The target is a four-helix bundle protein from Empedobacter stercoris. Its binding site is a largely hydrophobic stretch of helical surface, edged with charged residues and a short loop. The starting design, a 65-residue minibinder, covers it with two helices and the loop between them. All structures and binding outcomes here are computed, and none is measured.

Target sequence: MNFKLARTEDYGLASQIRRSAESISANIAEGFGKSIINDKVRFYEIAKGSAFETKSHLIYGQKVGYFKEDSINHLFKELNVIIFEINKLKKALKK

Starting binder: MTLAELAEAAHFLAAELVAGVDVMDEIPRDPDRAGEKVDLSDVLDRWAERRARVEARRRRREGEQ

Predicted starting complex, target first:
């Protein structure tokens, strides 16, 4: 509804995580909707980049003390699964 | 995992992660409670349930488009 962080610089982190995480699914869907393989691959690359960006934001939040220690570890693993599956899709398109 | 399953998994991960970081806005607007941290473990539990749903649907092959 409004900016929900502690109303200072930290509003950027939560917003950035929302944006990069949603970008993962949005770009997978865009790639699905393209007819041309090179276009599909391009959007899957963007989705992968967004997954790495999300990991970076989670690391930052842990390091500066916003997240409980170890509470991001499983999220990290699940983001790695998504990255692996994106790479697998790209390989399938090149056959 | 099929493309549809991957898209669904990414969508649910994003939704659960957004819900998790929304707690950052509710941990204290009160500065004398500084240091309280967000626990993202609940995000993992809900995501794990949704992941199981995606896995169950994976058996239908990818014919959905």
């Amino acid at each position: 509804m409004n900016f929900k962080l502690a109303r200072t610089e930290d509003y950027g982190l939560a917003s950035q995580i929302r944006r990069s995480a949603e970008s993962i699914s949005a770009n997978i869907a865009e790639g699905f909707g393209k007819s041309i393989i090179n276009d599909k691959v391009r959007f899957y690359e963007i989705a992968k980049g967004s997954a790495f960006e999300t990991k970076s934001h989670l690391i930052y939040g842990q390091k500066v003390g916003y997240f409980k220690e170890d509470s991001i570890n499983h999220l990290f693993k699940e983001l790695n699964v998504i990255i692996f599956e994106i790479n697998k899709l790209k390989k399938a398109l090149k056959k | 995992m099929t493309l549809a399953e991957l898209a669904e998994a990414a969508h649910f991960l994003a939704a659960e992660l957004v819900a998790g970081v929304d707690v950052m806005d509710e941990i204290p607007r009160d500065p004398d409670r500084a240091g309280e941290k967000v626990d993202l473990s609940d995000v993992l539990d809900r995501w794990a349930e949704r992941r199981a749903r995606v896995e169950a649907r994976r058996r239908r092959r990818e014919g959905e488009q």

## Mutant 1: Gly20Val

In silico, Gly20Val should not appreciably alter affinity for the target. Gly20, in the binder's first helix, has no steady contact, and valine only grazes target Leu75. Small packing gains and losses elsewhere may cancel out. The starting design remains the baseline.

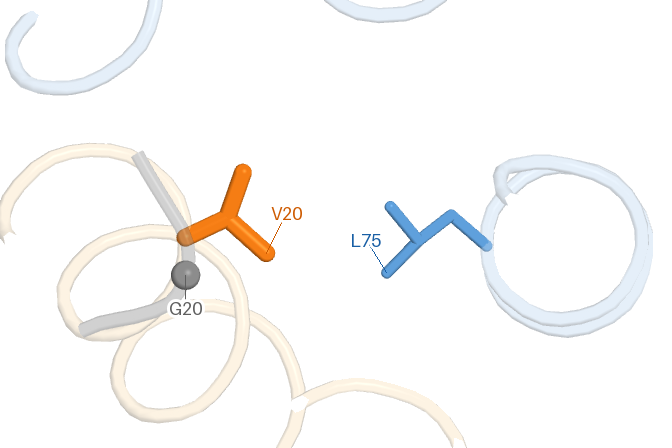
Gly20Val beside target Leu75, with the old side chain gray, the new one orange and target residues blue. Throughout, dashed lines are the polar contacts of just the one model drawn; the discussion ignores those that don't recur across predictions.

## Mutant 2: Arg29Tyr/Ser41His

The binder with Arg29Tyr/Ser41His is predicted to underperform the baseline, and cannot be placed reliably on the target. Originally, Arg29 makes no steady contact and Ser41, in the second helix, just brushes target Ser71. Such sparse contacts do not explain the loss. Both replacements are dropped.

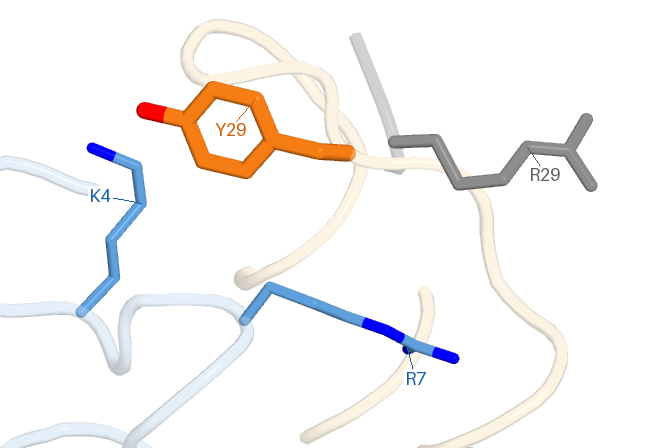
Arg29Tyr with target Lys4 and Arg7.

## Mutant 3: Leu6Asp

The model says Leu6Asp weakens the interface, leaving the binding orientation uncertain. Leu6, in the first helix, nestles against target Ile28, Ile82, Glu85 and Ile86. Aspartate would probably bury a charge among isoleucines, close to another acid. Leucine stays.

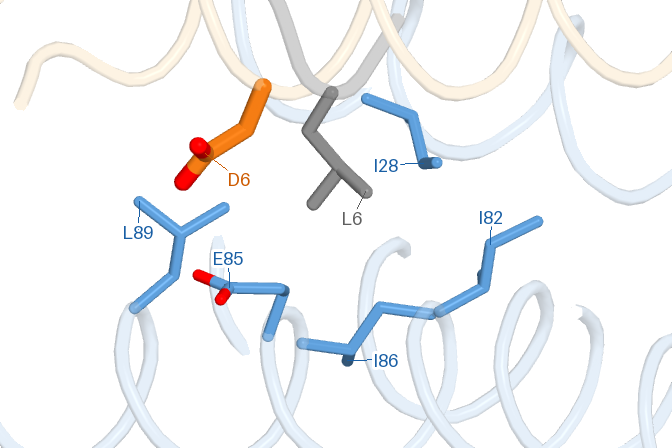
Leu6Asp, laid onto the earlier pose, with target Ile28, Ile82, Glu85, Ile86 and Leu89.

## Mutant 4: Leu3Phe/Asp39Asn

Once Leu3Phe/Asp39Asn is introduced, the design is expected to bind more weakly, with no dependable docking arrangement. Leu3, near the start of the first helix, lies against target Phe32, Tyr44 and Leu89, while loop residue Asp39 forms a salt bridge with target Lys68. Neutral asparagine cannot keep that charge pair, but the bulkier phenylalanine could also matter. Neither is kept.

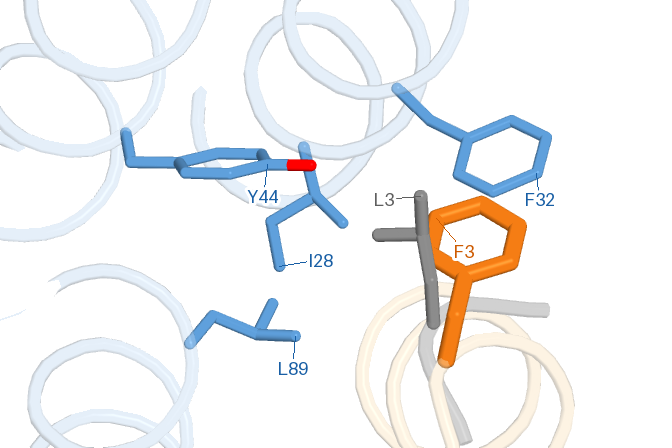
Leu3Phe with target Ile28, Phe32, Tyr44 and Leu89.

## Mutant 5: Lys37Leu

In silico, Lys37Leu should lower affinity, and no convincing complex emerges. Lys37, in the binder's loop, rests along target Phe67 and Lys68. Lysine offers a long, flexible chain with a polar tip, which shorter, branched leucine may be unable to imitate. The baseline is unchanged.

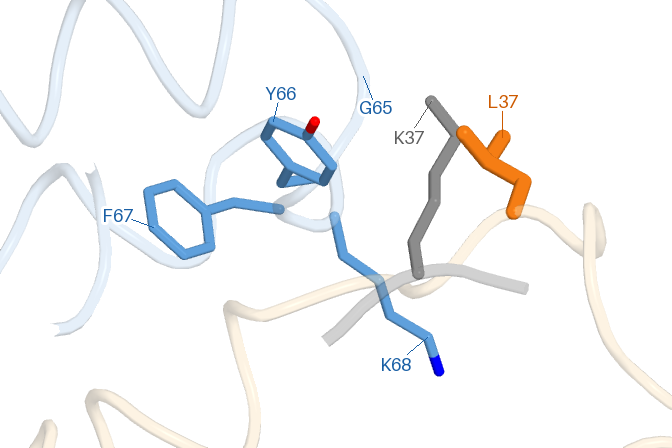
Lys37Leu, laid onto the earlier pose, with target Gly65, Tyr66, Phe67 and Lys68.

## Mutant 6: Asp39Ile

The binder with Asp39Ile falls short of the baseline in prediction, and its placement is unresolved. Isoleucine cannot form a salt bridge with target Lys68. Together with the asparagine variant, this suggests that the negative charge matters, so Asp39 stays.

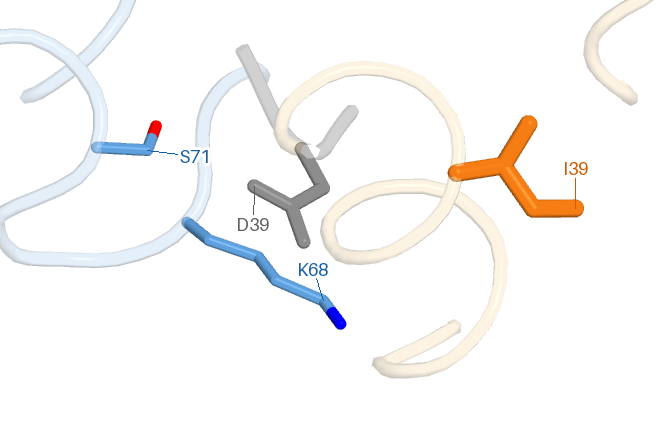
Asp39Ile, laid onto the earlier pose, with target Lys68 and Ser71.

## Mutant 7: Leu3Tyr/Asp25Ser

According to the model, Leu3Tyr/Asp25Ser leaves the interface about as strong as before. Tyr3 keeps target Phe32 and trades Tyr44 and Leu89 for Ile28, so an aromatic ring can fit here. Ser25, in the first helix, gives up a salt bridge to target Arg18 and only skims target Ala14. Binder Asp22 still pairs with that arginine, perhaps softening the loss. The baseline stands.

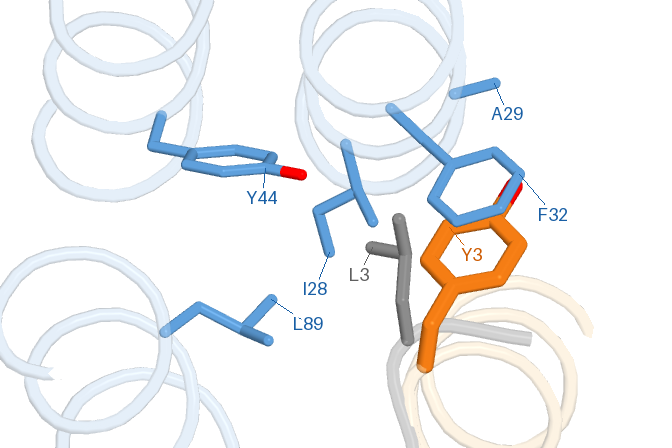
Leu3Tyr with target Ile28, Ala29, Phe32, Tyr44 and Leu89.

## Mutant 8: Ala10Tyr/His11Trp

With Ala10Tyr/His11Trp introduced, the design becomes a weaker predicted binder with no trustworthy pose. In the baseline's first helix, Ala10 sits against target Ser25 and His11 lightly touches it. Large rings may prevent the helices from approaching closely, though neither can be blamed individually. Both are discarded.

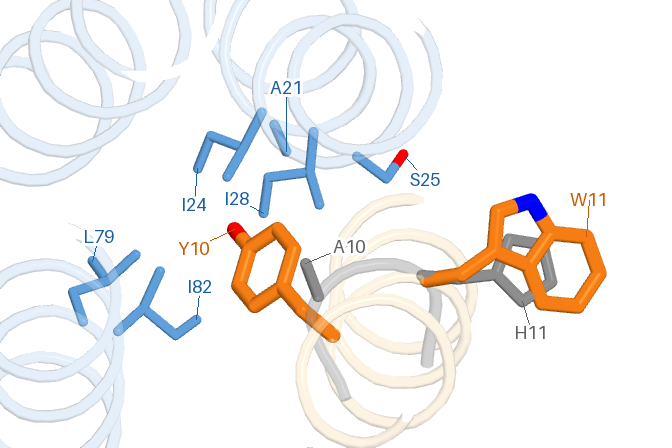
Ala10Tyr/His11Trp with target Ala21, Ile24, Ser25, Ile28, Leu79 and Ile82.

## Mutant 9: Pro28Glu

In silico, Pro28Glu should raise affinity. Neither side chain contacts the target steadily, so the effect is presumably indirect. Removing proline may relax the end of the first helix. Binder Leu17 picks up target Ala21 and Leu58, and binder Leu13 picks up target Glu78, while some other packing is lost, including binder Leu3 against target Leu89. This becomes the baseline.

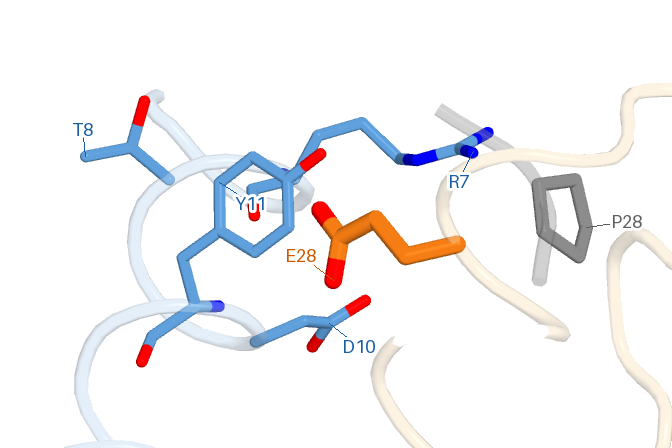
Pro28Glu, with the old binder laid onto the new pose, near target Arg7, Thr8, Asp10 and Tyr11.

## Mutant 10: Leu3Gln/Ala9Asn

The binder with Leu3Gln/Ala9Asn is predicted to outbind the baseline. By now Leu3 packs only against target Phe32. Glutamine keeps that contact, reaches target Leu89 and hydrogen bonds to target Lys40 and Tyr44, plausibly suiting a patch that is both greasy and polar. Residue 9, in the same helix, just grazes target Ile82 either way. The contacts point toward Gln3, but its effect is not isolated. Both replacements carry forward.

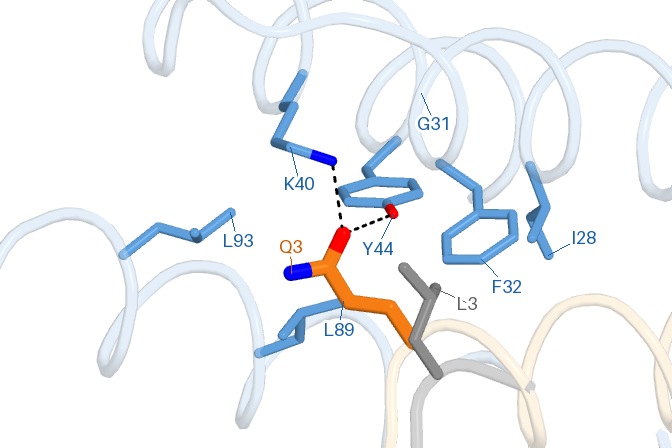
Leu3Gln with target Ile28, Gly31, Phe32, Lys40, Tyr44, Leu89 and Leu93.

## Mutant 11: Ala14Val/Leu44Gly

The model finds that Ala14Val/Leu44Gly leaves interface strength essentially intact. In the first helix, Val14 adds target Glu22 to alanine's contact with target Ala21. In the second, Gly44 gives up leucine's packing on target His74 and Leu75. A gain may be offsetting a loss, and the pair is not adopted.

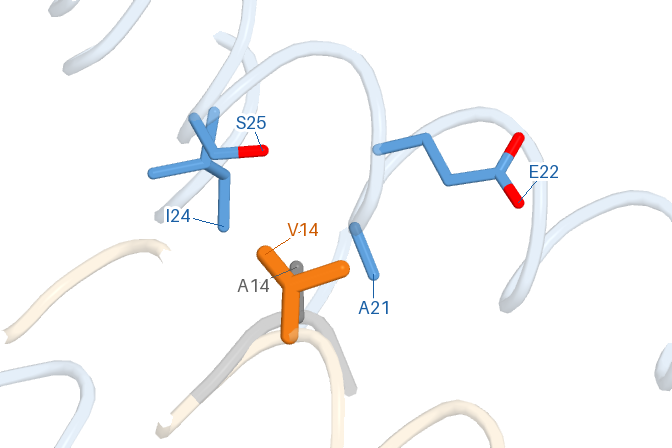
Ala14Val with target Ala21, Glu22, Ile24 and Ser25.

## Mutant 12: Met1Lys/Leu13Asn

Once Met1Lys/Leu13Asn is introduced, predicted binding becomes far weaker. The binder's N-terminal methionine lies against target Glu85, whereas lysine finds no steady partner despite its complementary charge. Binder Leu13, midway along the first helix, packs against target Glu78 and Leu79. Asparagine hydrogen bonds to Glu78, but also puts a polar amide against target Leu79 and Ile82, which could be costly. Either replacement may contribute, and both are rejected.

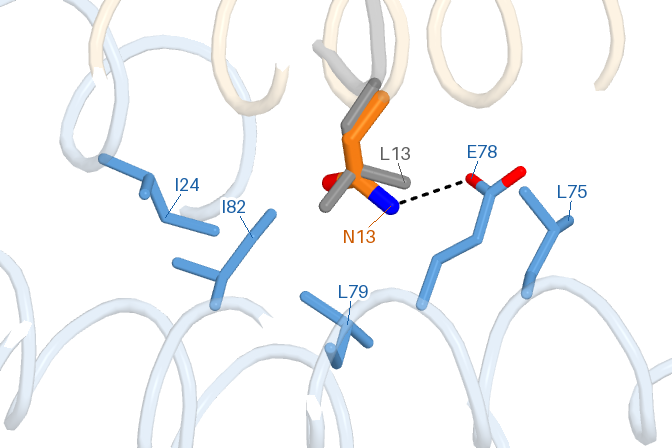
Leu13Asn with target Ile24, Leu75, Glu78, Leu79 and Ile82.

## Mutant 13: Lys37Ala/Val38Ile

In silico, Lys37Ala/Val38Ile should lower affinity sharply. Ile38 preserves valine's backbone hydrogen bonds to target Tyr66 and Lys68 and adds packing on target Phe67. However, Ala37 only skims the loop that lysine lay against, and binder Asp39 loses its salt bridge to target Lys68. Losing lysine is a plausible cause given the Lys37Leu result, although Ile38 may share responsibility. The baseline holds.

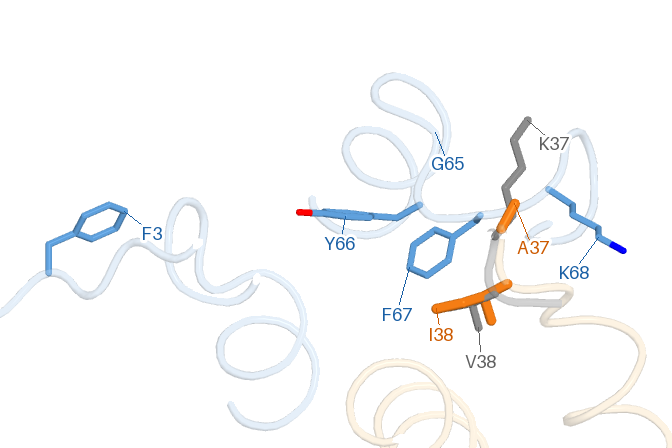
Lys37Ala/Val38Ile with target Phe3, Gly65, Tyr66, Phe67 and Lys68.

## Mutant 14: Val21Ala

The binder with Val21Ala is expected to outperform the baseline. Val21, in the first helix, touches target Ala14, Ile17 and Arg18. Alanine lets go of Ile17, which binder Met24 now reaches. The smaller, more helix-friendly residue may let its neighbors settle more comfortably. This is the new baseline.

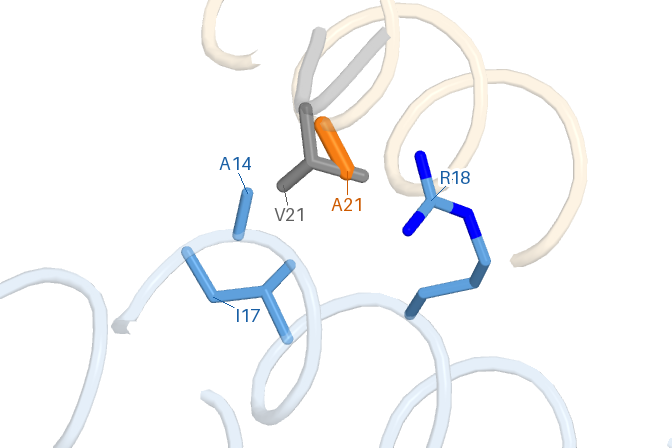
Val21Ala with target Ala14, Ile17 and Arg18.

## Mutant 15: Gly20Val/Arg29Ser

The model says Gly20Val/Arg29Ser strengthens the interface. Val20 brushes target Phe67 and Leu75 where glycine had no steady contact, while residue 29 still has no steady partner. Binder Leu44 regains target Leu75, and binder Val18 loses target Arg18. Gly20Val alone made little difference on the starting design, so the gain could reflect Ser29, the combination or the changed background. Both are kept.

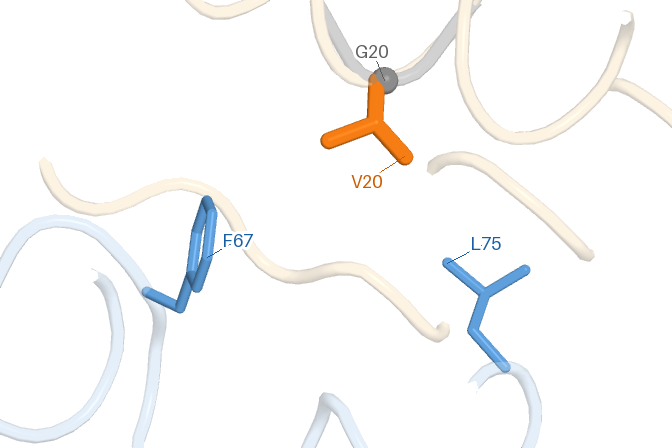
Gly20Val with target Phe67 and Leu75.

## Mutant 16: Ala4Leu/Glu36Gly

Once Ala4Leu/Glu36Gly is introduced, the design is computed to be a weaker binder. Leu4, in the first helix, touches target Phe32 just as alanine did. Loop residue Glu36 had no steady contact, and glycine merely grazes target Tyr66. Binder Val38 and Leu40 lose packing on target Phe67 and Leu75, respectively, perhaps because glycine loosens the loop, though Leu4 cannot be ruled out. Neither is retained.

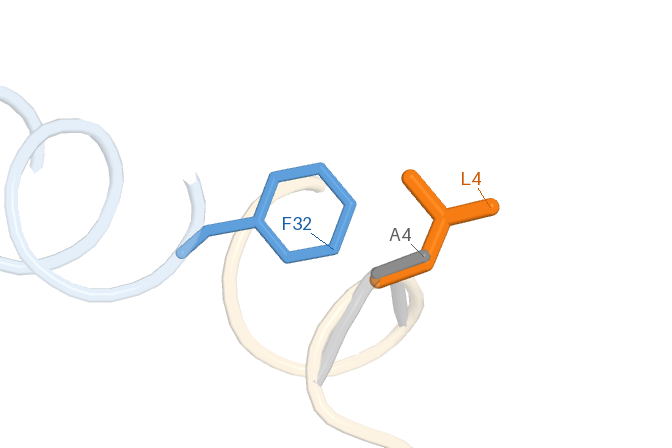
Ala4Leu with target Phe32.

## What the predictions favor

The best design is mutant 15, carrying Leu3Gln/Ala9Asn/Gly20Val/Val21Ala/Pro28Glu/Arg29Ser. Its interface is confidently modeled, and it is predicted to bind far better than the start.

Final binder: MTQAELAENAHFLAAELVAVADVMDEIESDPDRAGEKVDLSDVLDRWAERRARVEARRRRREGEQ

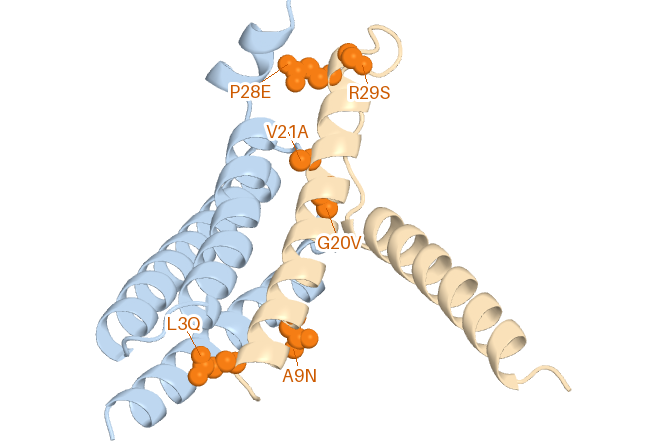
The final complex, with the target pale blue, the binder pale orange and side chains that differ from the start as orange spheres.

The predictions favor a hydrophobic face on the first helix, with binder Leu6, Leu13, Leu17 and Met24 covering target Ile28, Leu79, Leu58 and Phe67, respectively. Binder Leu40 and Leu44 add packing on target Leu75 from the second helix. Small side chains suit binder positions 10 and 21, where the helices come close.

At the edges, the favored design has Gln3 hydrogen bonding to target Lys40 and Tyr44, and Asp22 and Asp25 pairing with target Arg18, though Asp25 may be dispensable. The binder's loop appears especially sensitive. Lys37 hydrogen bonds to the backbone of target Gly65, Val38 pairs its backbone with target Tyr66 and Lys68, and Asp39 forms a salt bridge with target Lys68.

The predictions argue against aspartate at binder position 6, proline at 28, and shortening Lys37 or neutralizing Asp39. More tentatively, since these were changed only in pairs, they discourage large rings at 10 and 11, a polar residue at 13 and glycine at 36.